Researcher: The target is the penicillinase repressor from Bacillota.

Target sequence: MNKTENITDSEIIVMKVIWKKERCTAAKIIAEVSKNSDWHFRTIKTLLRNLVKKEVVGYDIDEHDSRIYHYFPLISEEDYLRQERENFTDLYYDGNVGAVVAGFLKDTKLSKYELQDLKRILNNCLGGEKSKNE

Starting minibinder: SEKRDRTRKIAREAIDAFGGIDNDDPEFLGNLRTVFAAVFTEVLGGKYSIAKYPKVFEDAFRTFIDFLANGEQDDGSQDELADAMADAIVLLL

Predicted structure:
């Protein structure tokens, strides 16, 4: 599995908490991850340490207690997801975004609501072209 | 300090009375909370009953978890747990 920042599937779950909170302690990260996972404390601690080692998470030491760290993201979620899309598109589709979209539509059954939402998005990208399908 | 040493002893005794806290137990965090609450009550219950001061307890427990999570040592040591519990509770003495 290819990751642009070498962030694993398990690490991304921790990273999403840090992106959402923007700045939080390890205890808060552990509490939030534990709401939606059966992961052990040691597992969550290891994943957090890996993110720090990979320099995608930084921390400051608390002003009043040197054993409390405040963690924050060093990369934005927006930039990470954009890079992941570009890497996937470049690696498997030679940079052809249209081919990526065509491939998903060909092999994936989208609900009527998802198709209508895609049409809305495409219409918005065309920059204010008036609806012709009245 | 004498207060810290006594608190640490109380914490270790509470861990031992519980039967130890197994780092690999799926209930590890729940077991930590149960034992920490007992130590908190023993040491600080005259000042901060959990029922009357639940936020004080929750803040102390979070501090304890931060000490474990930010430590470089193996979190499974019963001595490390007792030290972290004592350190978090002593801040409120």
């Amino acid at each position: 599995m290819n990751k642009t920042e070498n962030i694993t599937d398990s690490e991304i779950i921790v990273m999403k908490v840090i992106w959402k909170k923007e700045r939080c302690t390890a205890a808060k990260i552990i509490a939030e991850v534990s709401k939606n996972s059966d992961w052990h404390f040691r597992t969550i601690k290891t994943l957090l340490r890996n993110l720090v080692k990979k320099e995608v998470v930084g921390y400051d030491i608390d002003e009043h207690d040197s054993r409390i760290y405040h963690y924050f993201p060093l990369i934005s979620e927006e930039d990470y997801l954009r890079q992941e899309r570009e890497n996937f598109t470049d690696l498997y589709y030679d940079g052809n975004v249209g081919a990526v979209v065509a491939g998903f539509l060909k092999d994936t059954k989208l609900s009527k609501y998802e198709l209508q939402d895609l049409k809305r998005i495409l219409n918005n990208c065309l920059g204010g072209e008036k609806s012709k399908n009245e | 300090s004498e207060k810290r040493d006594r608190t640490r002893k109380i914490a270790r005794e509470a861990i031992d009375a519980f039967g130890g806290i197994d780092n690999d137990d799926p209930e590890f965090l729940g077991n930590l909370r149960t034992v920490f609450a007992a130590v908190f009550t023993e040491v600080l219950g005259g000042k901060y009953s959990i029922a009357k001061y639940p936020k004080v307890f929750e803040d102390a427990f979070r501090t304890f978890i931060d000490f474990l999570a930010n430590g470089e040592q193996d979190d499974g040591s019963q001595d490390e747990l007792a030290d972290a519990m004592a350190d978090a509770i002593v801040l409120l003495l």

Modeller: All structures and outcomes here are computed predictions, with no laboratory measurement behind them.

Researcher: The first trial makes the binder substitution Asp66Tyr. Is it an upgrade?

Modeller: No, it is predicted to be a large downgrade. Binder Asp66, in helix 3, hydrogen-bonds to the backbone of target Ala26 and Ala27 and rests against Ala27 and Ile68. With tyrosine, the binder cannot be placed reliably. A bulky ring probably cannot replace a small carboxylate so close to the target's backbone.

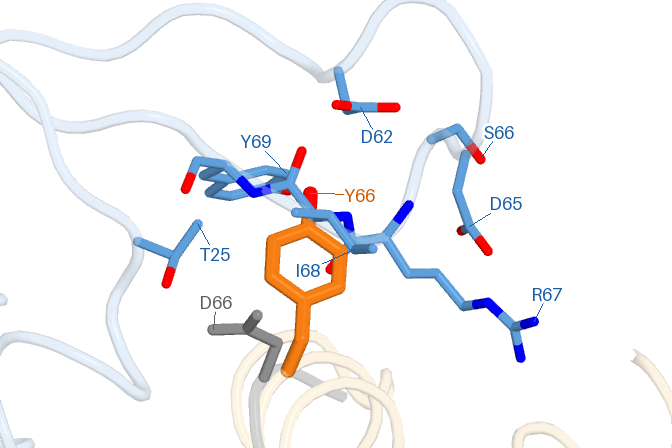
Asp66Tyr overlaid on the earlier pose, with the old side chain gray, the new one orange, and target residues including Thr25, Arg67 and Ile68 blue. Dashes in these pictures mark polar contacts in a single prediction; a bond that most other predictions lack is treated as absent in the text.

Researcher: Is binding gained or reduced with Asp24Pro and Asp75Asn together?

Modeller: Greatly reduced, in the prediction. Both are binder loop positions: Asp24 forms a salt bridge with target Arg42, while Asp75 has no consistent partner. The variant has no dependable docking arrangement. Losing the bridge or stiffening the loop could be responsible, but the substitutions are not separated.

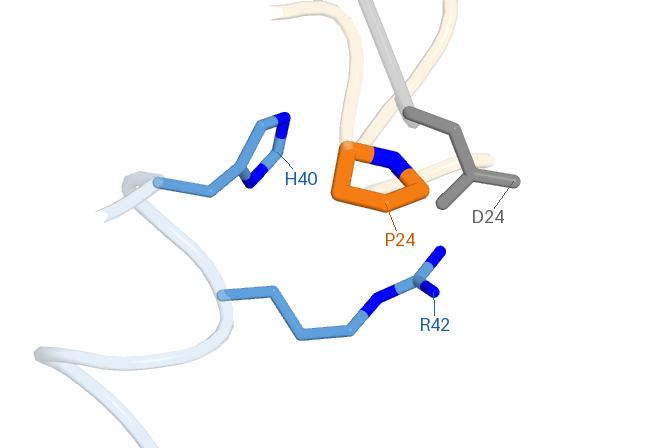
Asp24Pro overlaid on the earlier pose, beside target His40 and Arg42.

Researcher: What does Gln73Val do to binding?

Modeller: It weakens predicted binding. This binder loop residue only grazes target Lys45, whether it is glutamine or valine, so the contacts do not explain the loss.

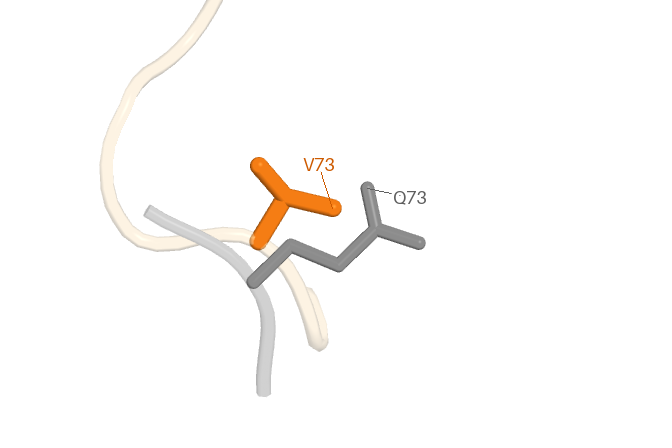
Gln73Val, with no target residue near enough to draw.

Researcher: Is Asp25Ser harmful or helpful to the complex?

Modeller: Helpful, as modelled, and this variant becomes the incumbent. Either residue in this binder loop makes a backbone hydrogen bond to target His40. Elsewhere, binder Asp66 gains a hydrogen bond to target Thr25, while binder Gly71 loses its backbone bond to target Lys45. Since the local contact is unchanged, the benefit may come from removing a negative charge next to binder Asp24.

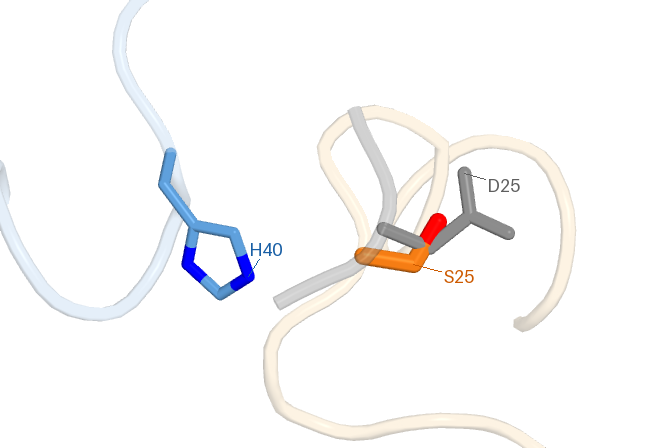
Asp25Ser beside target His40.

Researcher: Does the Phe67Glu variant bind the target more tightly than the incumbent?

Modeller: No, binding is predicted to be weaker. Binder Phe67, in helix 3, lies against target Asp65, Arg67 and Ile68. Glutamate keeps only Arg67, with which it forms a salt bridge, and binder Gly71 regains its bond to target Lys45. The new charge pair apparently cannot make up for the ring's broader packing.

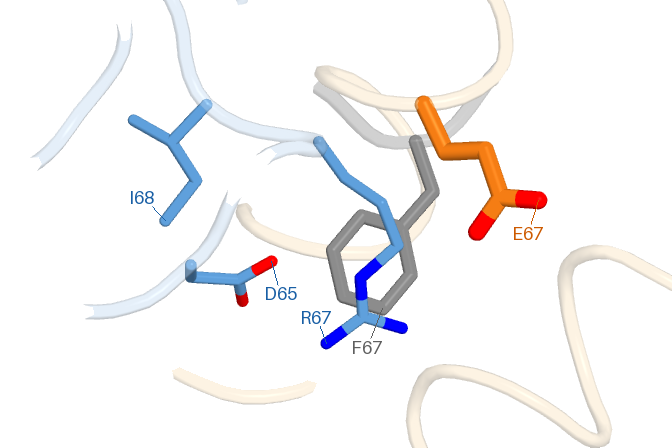
Phe67Glu with target Asp65, Arg67 and Ile68.

Researcher: Is Leu29Ile an upgrade?

Modeller: No, a predicted downgrade. Both side chains reach from binder helix 2 to target Phe41, so the contacts offer no explanation. Isoleucine branches closer to the backbone and may suit the helix less well.

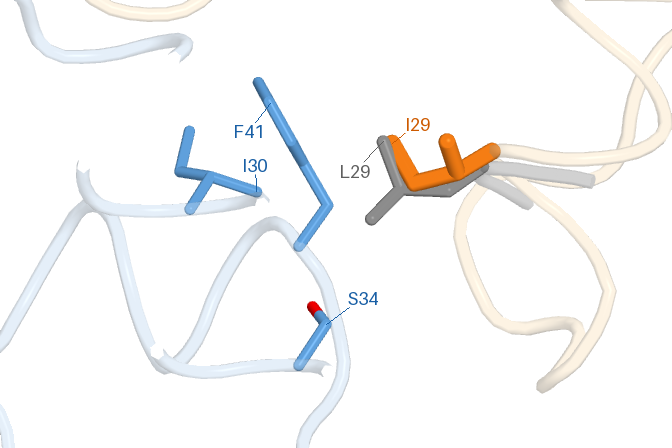
Leu29Ile near target Ile30, Ser34 and Phe41.

Researcher: Is binding gained or reduced with Phe67Tyr?

Modeller: Gained, by prediction, so Tyr67 joins Ser25 in the incumbent. The ring still lies against target Asp65 and Arg67, and it gives up Ile68 while adding a hydrogen bond to Asp65. Keeping an aromatic surface and offering a hydroxyl to that acid plausibly suits this patch. Elsewhere, binder Gly71 recovers its bond to target Lys45, binder Asp66 loses its bond to target Thr25, and the positive charges of binder Arg62 and target Lys28 are no longer close.

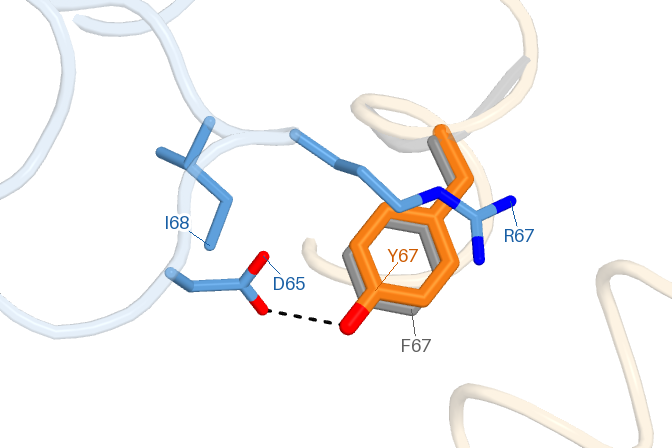
Phe67Tyr with target Asp65, Arg67 and Ile68.

Researcher: What do Ser25Met and Asn70Tyr together do to binding?

Modeller: They sharply weaken modelled binding. Binder Asn70, in helix 3, hydrogen-bonds to target Tyr71 and the backbone of target Arg67, and leans on target Tyr69. Tyrosine touches Arg67 and Tyr69 but makes neither bond. Binder Met25 merely brushes target His40, where serine has a backbone bond. Binder Asn23 and Phe28 also lose His40, and binder Leu29 shifts from target Phe41 to Ile30. Two patches are disturbed, so neither substitution alone can be blamed.

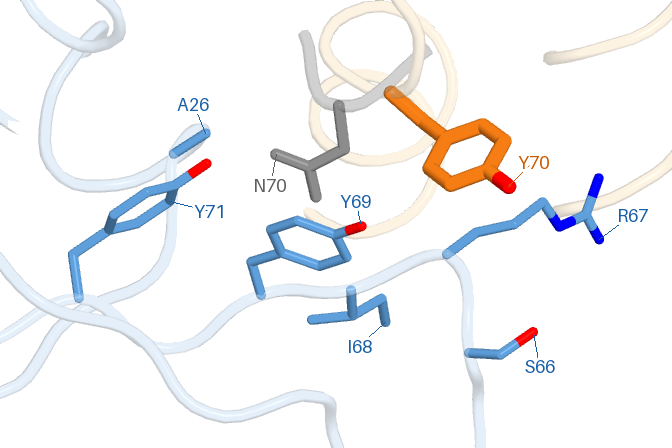
Asn70Tyr among target residues including Arg67, Tyr69 and Tyr71.

Researcher: Is Asn70Tyr harmful or helpful when paired with Asp75Asn?

Modeller: The pair is predicted to be harmful. Binder Tyr70 again lacks both of asparagine's hydrogen bonds, and binder Ala69 loses contact with target Phe41. Binder position 75 has no lasting contact before or after. Both trials with Tyr70 suggest that those bonds matter, although neither tests it alone.

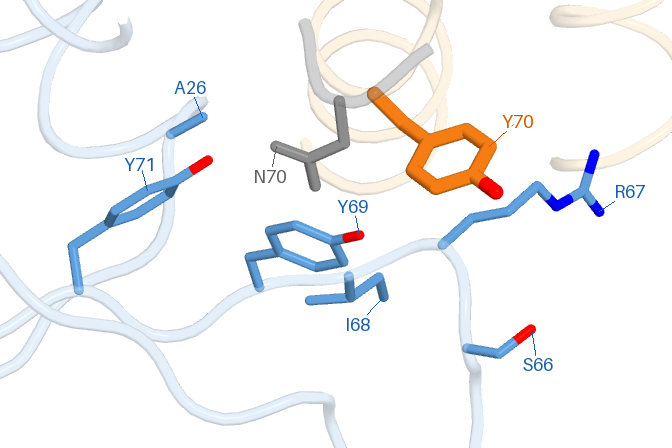
Asn70Tyr near target Ala26, Arg67, Tyr69 and Tyr71.

Researcher: Does the Ala69Asp variant bind more tightly than the incumbent?

Modeller: No, its computed binding is far weaker. Binder Ala69, in helix 3, sits against target Phe41, and with aspartate no convincing complex emerges. The likely cost is pushing a charged group, which prefers water, against a nonpolar ring.

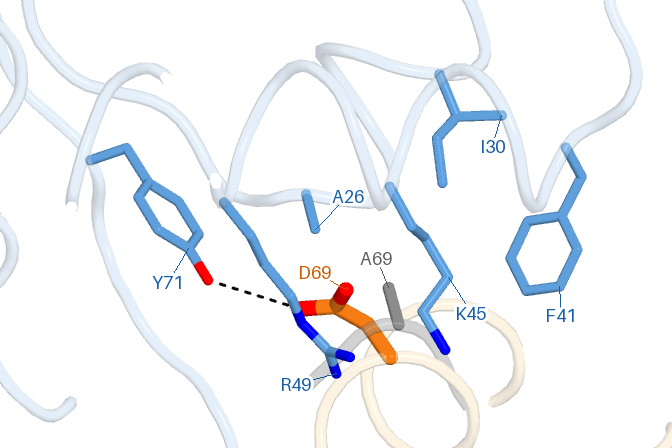
Ala69Asp with target residues including Ile30, Phe41 and Lys45.

Researcher: Is Asp66Ile an upgrade?

Modeller: No, a large downgrade in the prediction. Isoleucine contacts target Thr25, Ala27 and Ile68 but cannot make aspartate's hydrogen bonds to the backbone of Ala26 and Ala27. A backbone bond to target His40 also passes from binder Ser25 to Asp24, and binder Asn70 loses its packing with target Tyr69. Taken with Asp66Tyr, this suggests that nonpolar bulk cannot replace the polar anchor.

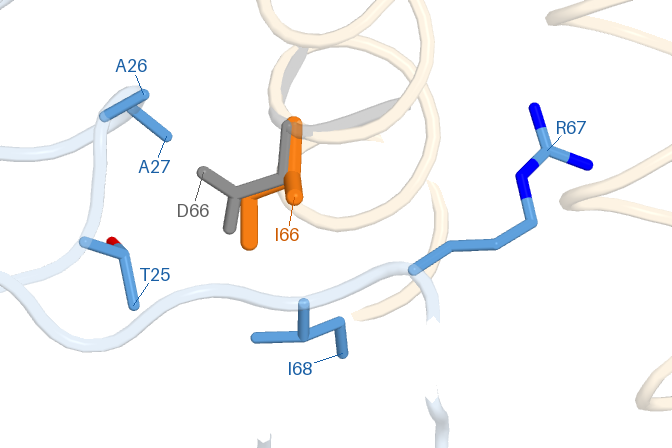
Asp66Ile beside target Thr25, Ala26, Ala27 and Ile68.

Researcher: Is binding gained or reduced with Asp24Ala plus Ala69Val?

Modeller: Predicted binding is much reduced, and the binder's placement becomes uncertain. Alanine cannot keep binder Asp24's salt bridge to target Arg42, and valine may crowd target Phe41 where binder Ala69 fits. Either or both could account for the result.

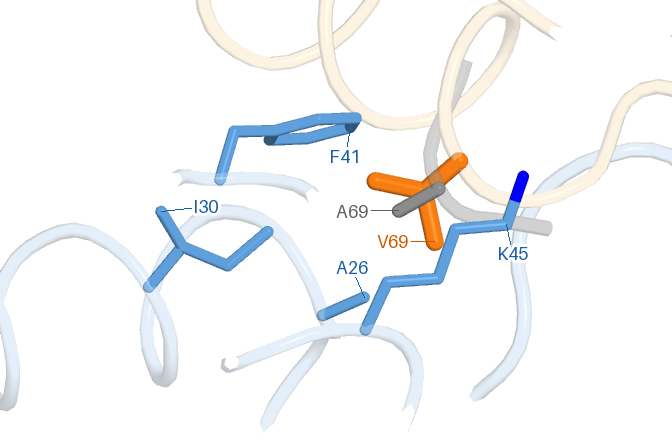
Ala69Val overlaid on the earlier pose, near target Ala26, Ile30, Phe41 and Lys45.

Researcher: What do Tyr67Asn and Asn70Ile do to binding?

Modeller: Together they are expected to weaken it severely. In the incumbent, these helix 3 residues hydrogen-bond to target Asp65, Tyr71 and the backbone of Arg67. The variant yields no trustworthy pose, so its contacts are unknown. Removing both a ring and a polar amide probably strips much of the support from this patch.

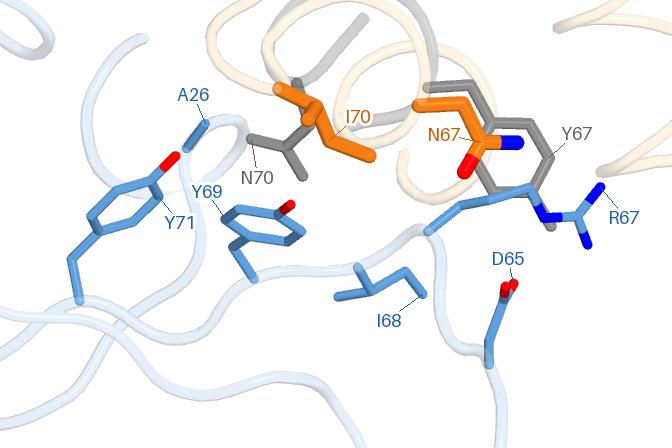
Tyr67Asn and Asn70Ile with target residues including Asp65, Arg67 and Tyr71.

Researcher: Is Ser25Lys harmful or helpful?

Modeller: Neither; it is modelled as roughly neutral, and the incumbent keeps serine. Lysine preserves the backbone hydrogen bond to target His40. A bond made through the backbone can plausibly tolerate quite different side chains, though aspartate fares less well here.

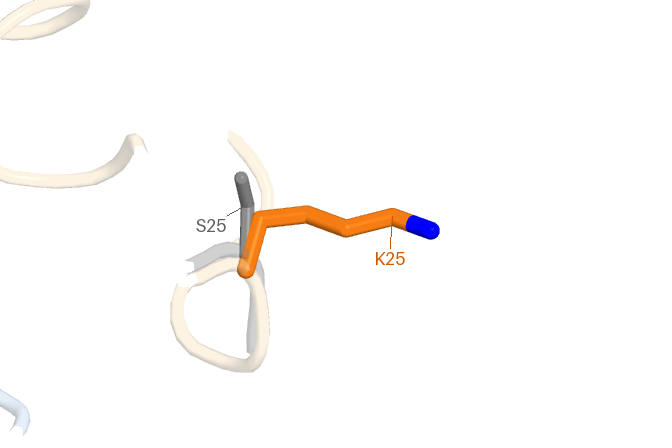
Ser25Lys, with no target residue close enough to show.

Researcher: Does the variant with Arg62Asp and Gly71Met bind more tightly than the incumbent?

Modeller: Yes, it is predicted to bind more tightly, and both substitutions are carried forward. Binder Arg62, in helix 3, lies against target Ala27 and Lys28. Aspartate keeps the Ala27 contact and forms a salt bridge with Lys28. In the binder's loop, Met71 retains glycine's backbone bond to target Lys45. Binder Leu29, Tyr67 and Asp74 also gain packing with target Ile30, Ile68 and Arg42, respectively. Matching the lysine's charge with an acid is an appealing explanation, but this trial cannot divide the credit.

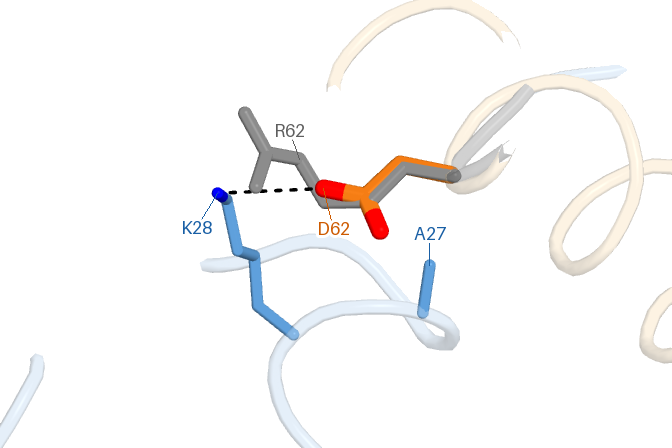
Arg62Asp beside target Ala27 and Lys28.

Researcher: Is Asp74Glu an upgrade?

Modeller: No, more of a predicted sidegrade, so Asp74 stays. In this binder loop, aspartate touches target Arg42 and forms a salt bridge with target Arg49. The longer glutamate keeps only the Arg42 contact, which suggests that this bridge contributes little.

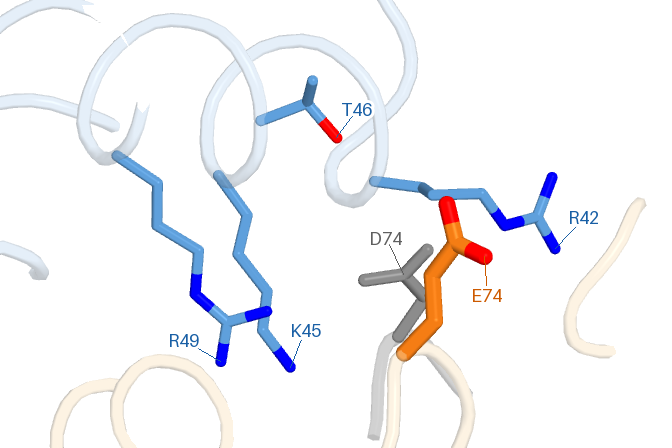
Asp74Glu near target Arg42, Lys45, Thr46 and Arg49.

Researcher: Which design ranks best overall?

Modeller: The one carrying Asp25Ser, Arg62Asp, Phe67Tyr and Gly71Met. Its interface is confidently predicted, and it ranks far above the start.

Its sequence: SEKRDRTRKIAREAIDAFGGIDNDSPEFLGNLRTVFAAVFTEVLGGKYSIAKYPKVFEDAFDTFIDYLANMEQDDGSQDELADAMADAIVLLL

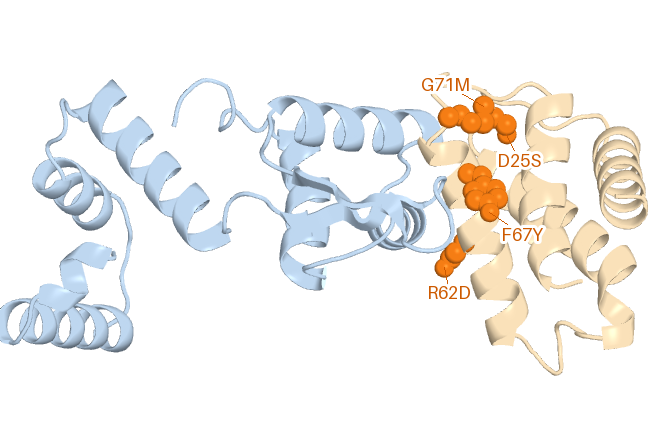
The whole final complex, with the target pale blue, the binder pale orange, and side chains that differ from the start as orange spheres.

Researcher: What does this target want from a binder?

Modeller: The predictions favor compact polar anchors on binder helix 3: Asp66 for the backbone of target Ala26 and Ala27, and Asn70 for target Tyr71 and the Arg67 backbone. At binder position 67 they prefer tyrosine, whose ring covers target Arg67 while it hydrogen-bonds to target Asp65. Target Phe41 is met by nonpolar binder residues: Phe28, Leu29, Leu68 and the small Ala69.

Around that core, binder acids face the target's positive charges, with Asp24 and Asp75 at Arg42, Asp62 at Lys28, and Asp87 at Arg67. None of these pairs is tested alone, and Asp62 is favored only in company with Met71. Binder positions 25 and 71 make backbone hydrogen bonds, with serine or lysine serving at 25, and either acid is acceptable at 74.

In the binder, the predictions argue against bulky replacements for Asp66, acids at 25, 67 or 69, isoleucine at 29 and valine at 73. Paired trials also advise caution in replacing Asp24 or Asn70. Above all, they favor keeping the close hydrogen bonds and the aromatic packing together, since neither added bulk nor a new salt bridge appears to repay their loss.